# Designing a minibinder for a Rhizobium DUF4352 protein

The target is a DUF4352 domain-containing protein from Rhizobium.

Target sequence: MIGRGLVFGIILAASSGVAKADEKPGNDAAFQCVAKSDFEETSSAVKEVRLANFTISEKVAAWNDQVAGVSISLAIQSQVSTDLYFAADFLLLDTAGEPVAALNVNPPEFKVEKGKGAIATGGTAIAPGALARTQRICMRWFVFQLPEGM

Starting binder sequence: HYSVNTLFSEMLSVLRREGDLSRDKIERILDIFASFKKNGISSDELDELKEKIDSKSSEELLDLYEKVAEKLR

Here is the predicted structure of the unmutated complex.
């Protein structure tokens, strides 16, 4: 008898097909992660929307050096013929894979006008040095068409 | 005045105070607040949810906030 692992691996790969894994696109967004050092060079595309010019920074409060914020920005370019809802979630992880911070990032009103660009921004409070402890940045997008007038 | 992003940050702080900043709970918070934003939670609703922070555990808050997110859909 051939080993079960070999038979399962071959049959599962052949029967499942790679394309079927994406039958629930868009709103079933899993986190995708990059090293922090690669973050600002990252670009992505989702549903004919391009995402680029990622920035991340930590800013310590001028009034108290024990208080800081981390912020993320990115550029959105839409080629879609309808207005879009856009929101992004970011999760910052240390070298052990433990969460350091989480952020929501969005353009004004969570909206990208049809065929246009927008800048999405977001930030959250952190302890100083949290960005320095960050090793990986995980990201996910929520993009869908808005009804007219929304 | 009380923004959805401010309440999100306070929920993370609750998890941190309890020493329960797990990825699973953070993802629940992210899902809740994605729903609040998509469905247009009001500032009055945010204020009511904020008022519960001091009287409930993080798990109770997550359960409550998930129910509100479901109701808004």
């Amino acid at each position: 008898m051939i080993g079960r692992g070999l038979v399962f691996g071959i049959i599962l790969a052949a029967s499942s097909g790679v394309a079927k894994a994406d039958e629930k696109p868009g709103n079933d967004a899993a986190f995708q992660c990059v090293a922090k050092s690669d973050f600002e060079e990252t670009s992505s595309a989702v549903k004919e929307v391009r995402l680029a010019n990622f920035t991340i920074s930590e800013k310590v409060a001028a009034w108290n050096d024990q208080v800081a914020g981390v912020s993320i920005s990115l550029a959105i370019q839409s080629q879609v013929s309808t207005d879009l809802y856009f929101a992004a979630d970011f999760l910052l992880l240390d070298t052990a894979g433990e969460p350091v911070a989480a952020l929501n990032v969005n353009p004004p009103e969570f909206k990208v006008e049809k065929g246009k660009g927008a800048i999405a921004t977001g930030g959250t409070a952190i302890a100083p040095g949290a960005l320095a402890r960050t090793q990986r940045i995980c990201m996910r997008w929520f993009v869908f068409q808005l009804p007219e007038g929304m | 005045h009380y923004s959805v992003n401010t309440l999100f940050s306070e929920m993370l702080s609750v998890l941190r105070r309890e020493g329960d900043l797990s990825r699973d709970k953070i993802e629940r918070i992210l899902d809740i607040f994605a729903s609040f934003k998509k469905n247009g939670i009001s500032s009055d609703e945010l204020d009511e949810l904020k008022e519960k922070i001091d009287s409930k555990s993080s798990e109770e808050l997550l359960d409550l906030y998930e129910k509100v997110a479901e109701k808004l859909r």

Every structure and effect described here comes from computational prediction, with no binding measured.

## Helix 2 and the preceding loop

Problem 1. How does L30F, in binder helix 2, compare with the starting sequence?

Solution. It scores below it. L30 lies against target F31 and D89, whereas the candidate has no reliable placement. The larger ring may not fit these surroundings.

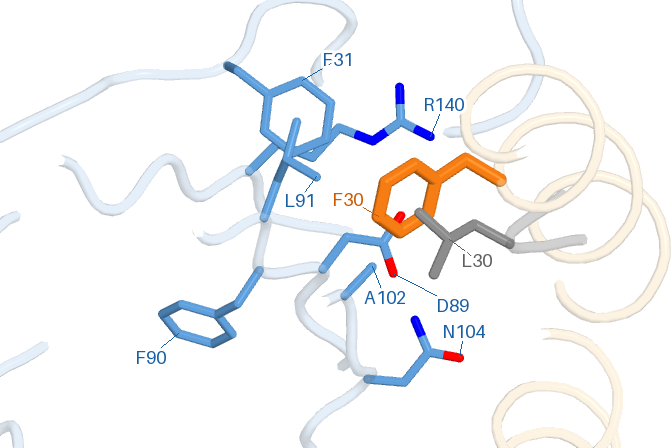
L30F near target F31 and D89, with the old side chain gray, the new one orange and target residues blue. These views use one predicted model apiece and draw its polar contacts as dashes; the description keeps to bonds found in a majority of the models.

Problem 2. What follows from R23I/E27L/A34G/E45K, in helices 2 and 3?

Solution. The calculation disfavors it. In the parent sequence, R23 rests on target L91 and P99, and A34 on target F142. The candidate's position is uncertain. Glycine could loosen the helix, but no edit is isolated.

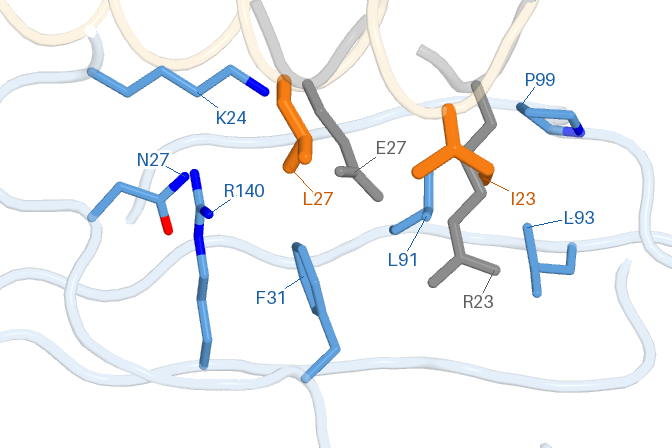
R23I and E27L near target F31, L91 and P99.

Problem 3. How does R23Q/L30H/D31H/F33I, all in helix 2, fare?

Solution. It scores far below the parent sequence, with no dependable binding mode. Losing D31's salt bridge to target R140 and making position 30 polar may both contribute.

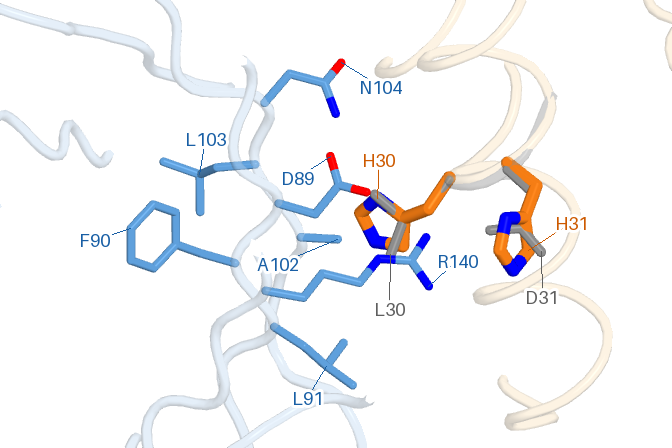
L30H and D31H overlaid on the earlier pose, near target D89 and R140.

Problem 4. What does L21F do in the loop?

Solution. It is expected to reduce affinity sharply. L21 only grazes target P99, a slight contact that does not explain why the candidate cannot be placed reliably.

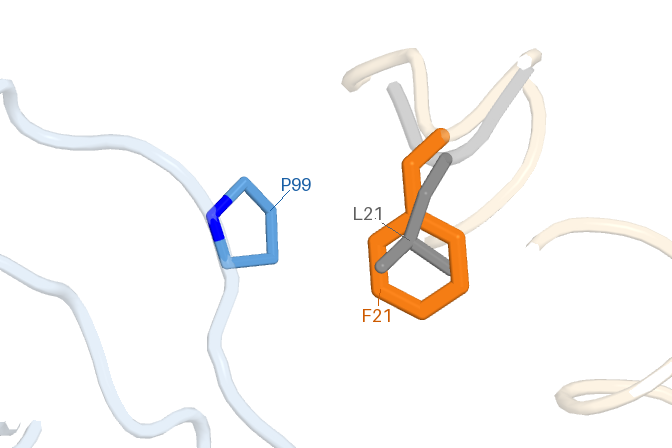
L21F overlaid on the earlier pose, beside target P99.

## Around the target's A102–N104 strand

Problem 5. What is the effect of F8Q, in helix 1?

Solution. The calculation favors it, and it becomes the parent sequence. F8's packing against target A102 and N104 gives way to a hydrogen bond from glutamine's amide to N104. The binder shifts, and its N5 and S9 hydrogen-bond to the target backbone at G123 and A125, respectively. These bonds may outweigh the lost packing.

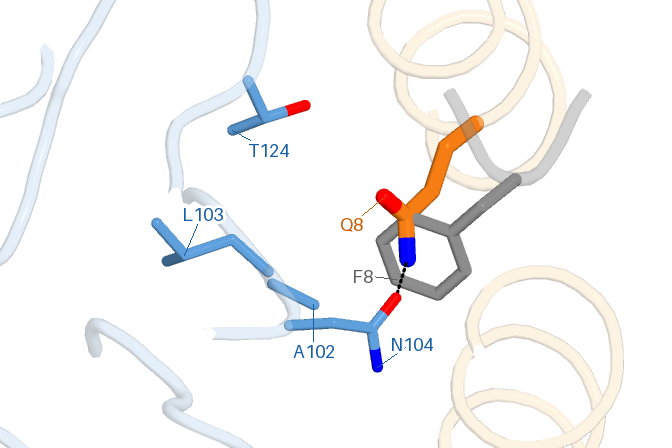
F8Q near target A102, L103 and N104.

Problem 6. With Q8 present, how does the loop edit L21F fare?

Solution. A much weaker binder is expected. L21 now sits against target P99, and the candidate finds no convincing pose. The rigid ring may suit this arrangement poorly.

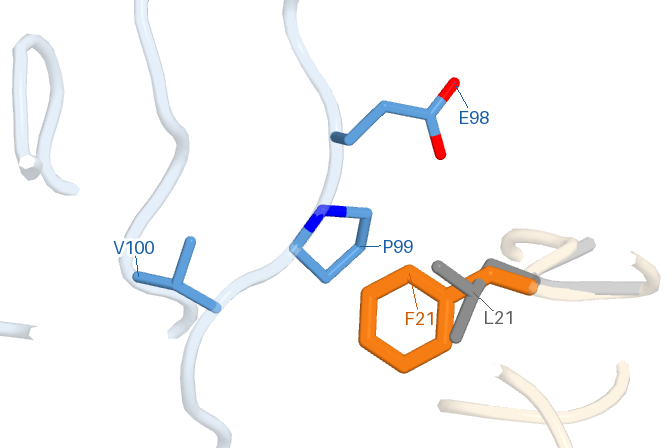
L21F overlaid on the earlier pose, near target P99 and V100.

Problem 7. What about L30F in helix 2, also with Q8?

Solution. It is strongly disfavored. Here L30 nestles against target D89, A102 and L103, and its backbone hydrogen-bonds to target N104. The candidate's placement is unresolved, perhaps because the ring crowds this close approach.

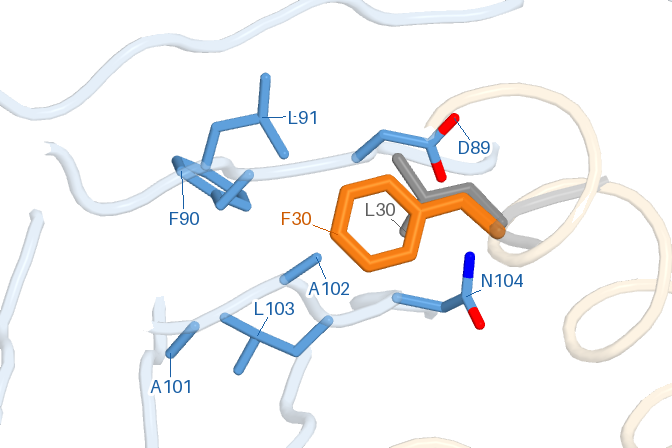
L30F overlaid on the earlier pose, near target D89, A102 and L103.

Problem 8. What happens with Q8F/L12M/L21F/L30F, spanning helix 1, the loop and helix 2?

Solution. This candidate scores far above the parent sequence and replaces it. F8 trades glutamine's hydrogen bond for packing along target A102, L103 and N104. M12 meets target A102, where leucine met A101. F21 covers target P99, V100 and A101, and F30 contacts target F31, D89 and A102.

The binder shifts again, giving up its contacts with target G123 and A125. Its N5 now hydrogen-bonds to target N106, and its R16 to the backbone of target V100. Since L21F and L30F are each disfavored alone, the nonpolar side chains probably fit as a group, and no single edit earns the credit.

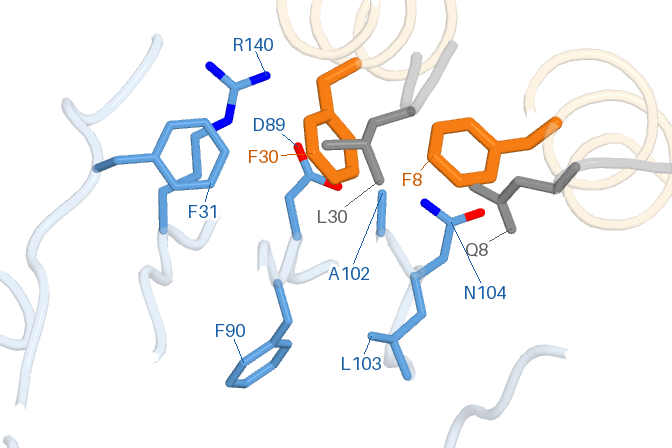
L30F and Q8F near target F31, D89, A102 and N104.

## The helices and their flanking contacts

Problem 9. How does N5E/F30N/K37Q/S43D, spread over three helices, compare?

Solution. Predicted affinity falls steeply, and no pose is trustworthy. The edits replace the F30 ring, N5 beside target N104 and N106, and K37 against target F110. Their separate costs are unclear.

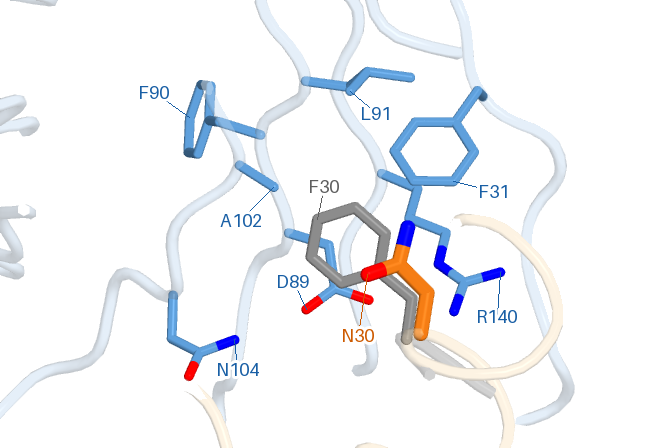
F30N overlaid on the earlier pose, near target F31, D89 and A102.

Problem 10. What does V4I/R23I/S43D/E45V do across the same helices?

Solution. It scores about level with the parent sequence, which is kept. I4 leans on target F110, which valine only brushes, while I23 exchanges target L91 for L6 and P99. Binder positions 43 and 45 have no lasting target contact before or after.

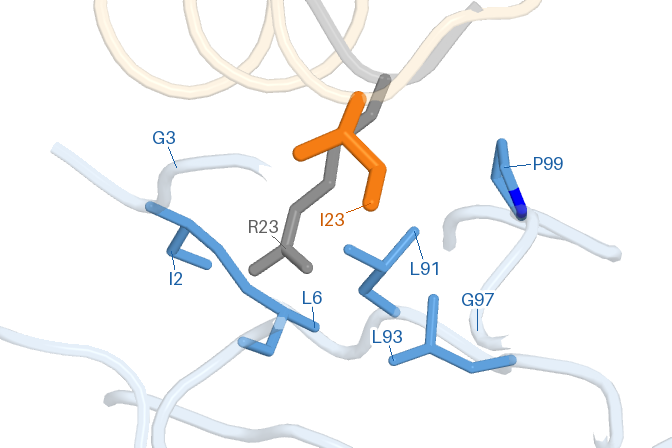
R23I near target L6, L91 and P99.

Problem 11. What does N5E do alone, in helix 1?

Solution. It is expected to reduce affinity. Glutamate keeps the hydrogen bond to target N106 but loses the packing against N104, suggesting that the shorter, neutral amide fits better.

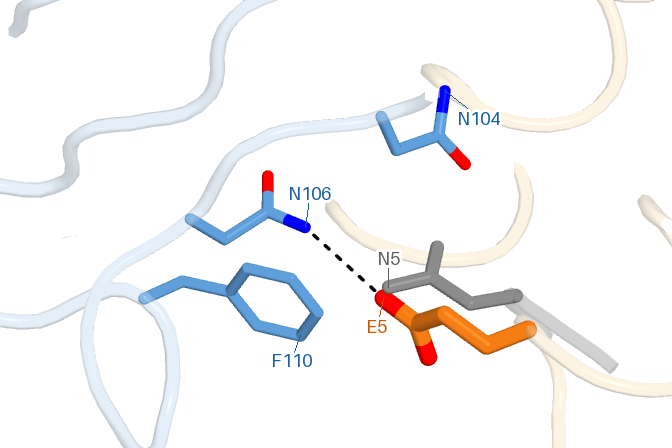
N5E near target N104 and N106.

Problem 12. How does E27L, in helix 2, fare?

Solution. Predicted affinity is essentially unchanged, and the edit is not kept. Leucine settles against target F31, which glutamate only skims, but binder R23 loses contact with target L91. The two changes may cancel.

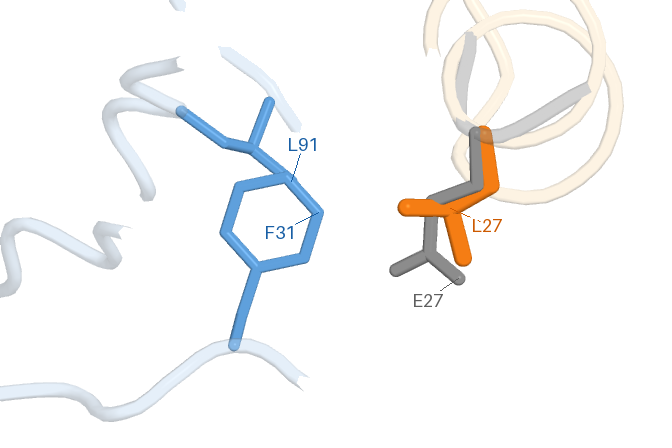
E27L near target F31 and L91.

Problem 13. What about the neighboring edit I26Y?

Solution. The calculation strongly disfavors it. I26 fits against target L91 and P99, whereas the candidate cannot be positioned with confidence. Tyrosine's bulk and hydroxyl may be unsuited to this nonpolar patch.

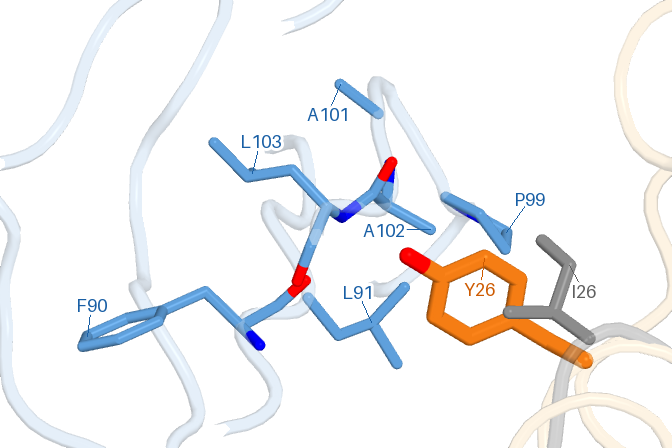
I26Y overlaid on the earlier pose, near target L91 and P99.

Problem 14. What follows from E18R/S22V/F30T/K50M, across three helices and the loop?

Solution. It scores far below the parent sequence and binds differently in the model. T30 lies by target F144 and P147, away from the ring's former partners, and V22 meets target N27. Binder positions 18 and 50 still lack stable contacts. Losing the ring plausibly removes an anchor, though that edit is not isolated.

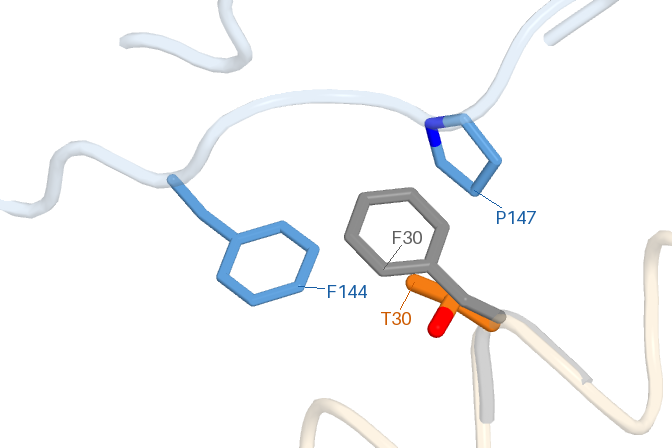
F30T near target F144 and P147, with the old binder overlaid on the new pose.

Problem 15. How does R23Y, in helix 2, compare?

Solution. It is expected to be a much weaker binder. Tyrosine retains the contact with target L91, and binder D24 gains a salt bridge to target R4, so the contacts do not explain the drop.

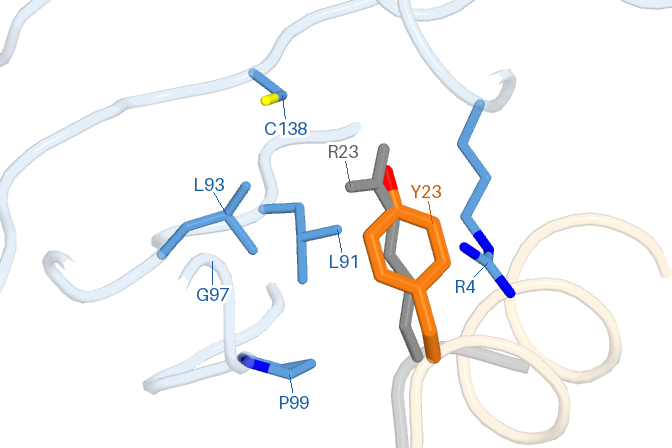
R23Y near target R4, L91 and P99.

Problem 16. What happens with S13A/R23E/F30H/R73Q, in helices 1 and 2 and the tail?

Solution. It is heavily disfavored and lacks a clear pose. S13 and R73 make no persistent target contacts, so likelier causes are the charge reversal beside target L91 or the more polar ring beside target F31 and A102.

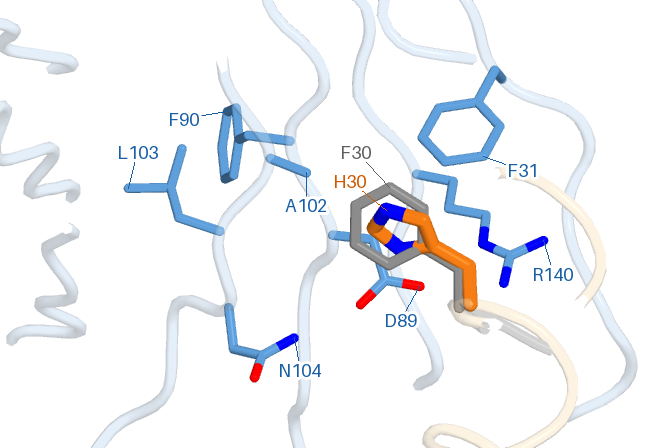
F30H overlaid on the earlier pose, near target F31, D89 and A102.

Problem 17. What does K37F do, late in helix 2?

Solution. It scores far below the parent sequence. Phenylalanine keeps lysine's contact with target F110 and adds Y85 and N104, while binder F30 reaches target L91. The added packing leaves the result unexplained: more contact need not mean a better design.

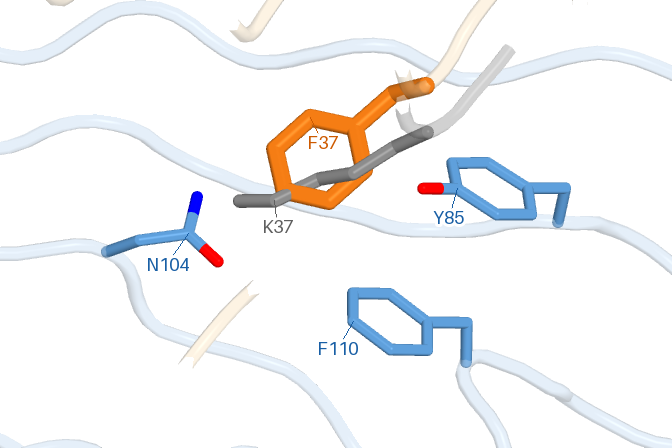
K37F near target Y85, N104 and F110.

## Around target V100

Problem 18. What is the effect of R16N, in helix 1?

Solution. A large loss of affinity is predicted. R16 hydrogen-bonds to the backbone of target V100, and the candidate has no secure placement. Asparagine is probably too short to span that gap.

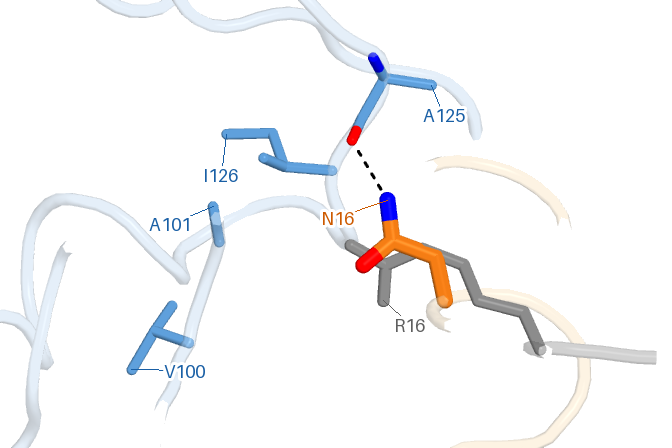
R16N near target V100 and A101.

Problem 19. How does R16K/F21Y/E27I/F30D, running from helix 1 into helix 2, fare?

Solution. The calculation strongly disfavors it and leaves its pose uncertain. Binder R16 and F21, both partners of target V100, change together, and D30 would put a negative charge near target D89. Any of these could contribute.

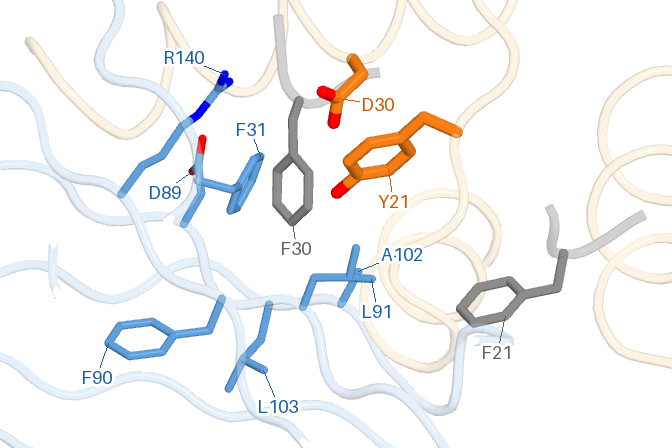
F21Y and F30D overlaid on the earlier pose, with target F31, D89 and A102.

## The whole interface

The best design is candidate 8, which differs from the start by L12M/L21F/L30F, scores far above it and has a confidently predicted interface.

Final binder sequence: HYSVNTLFSEMMSVLRREGDFSRDKIERIFDIFASFKKNGISSDELDELKEKIDSKSSEELLDLYEKVAEKLR

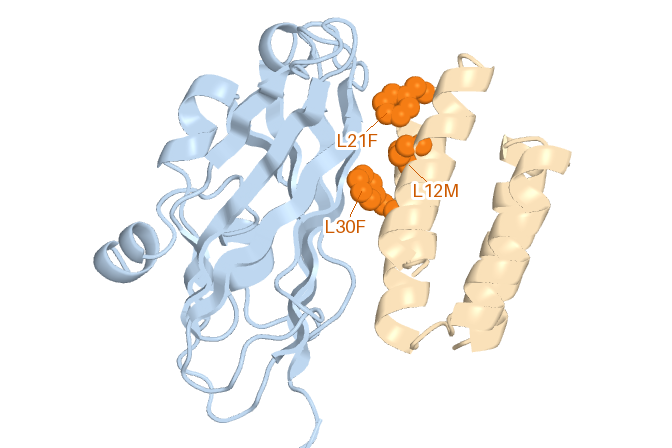
The final complex, with the target pale blue, the binder pale orange and side chains that differ from the start as orange spheres.

The predictions favor a nonpolar group of binder F8, M12, F21 and F30 along target P99 to N104, with F30 also reaching target F31 and D89. The rings at 21 and 30 are favored only in the combination that includes M12 and F8.

Around this group, the calculation prefers a neutral amide at binder position 5 for target N104 and N106, a long hydrogen-bond donor at 16 for the target V100 backbone, and a compact aliphatic side chain at 26 for target L91 and P99. The favored design also keeps binder R23, D31, A34, K37 and K38 against target L91, R140, F142, F110 and F144, respectively.

Binder positions 4, 43 and 45 appear tolerant, as do 23 to isoleucine and 27 to leucine. The predictions argue against aromatic rings at 23, 26 or 37, glutamate at 5 and a short side chain at 16. They also disfavor polar residues at 30, although those appear only alongside other edits.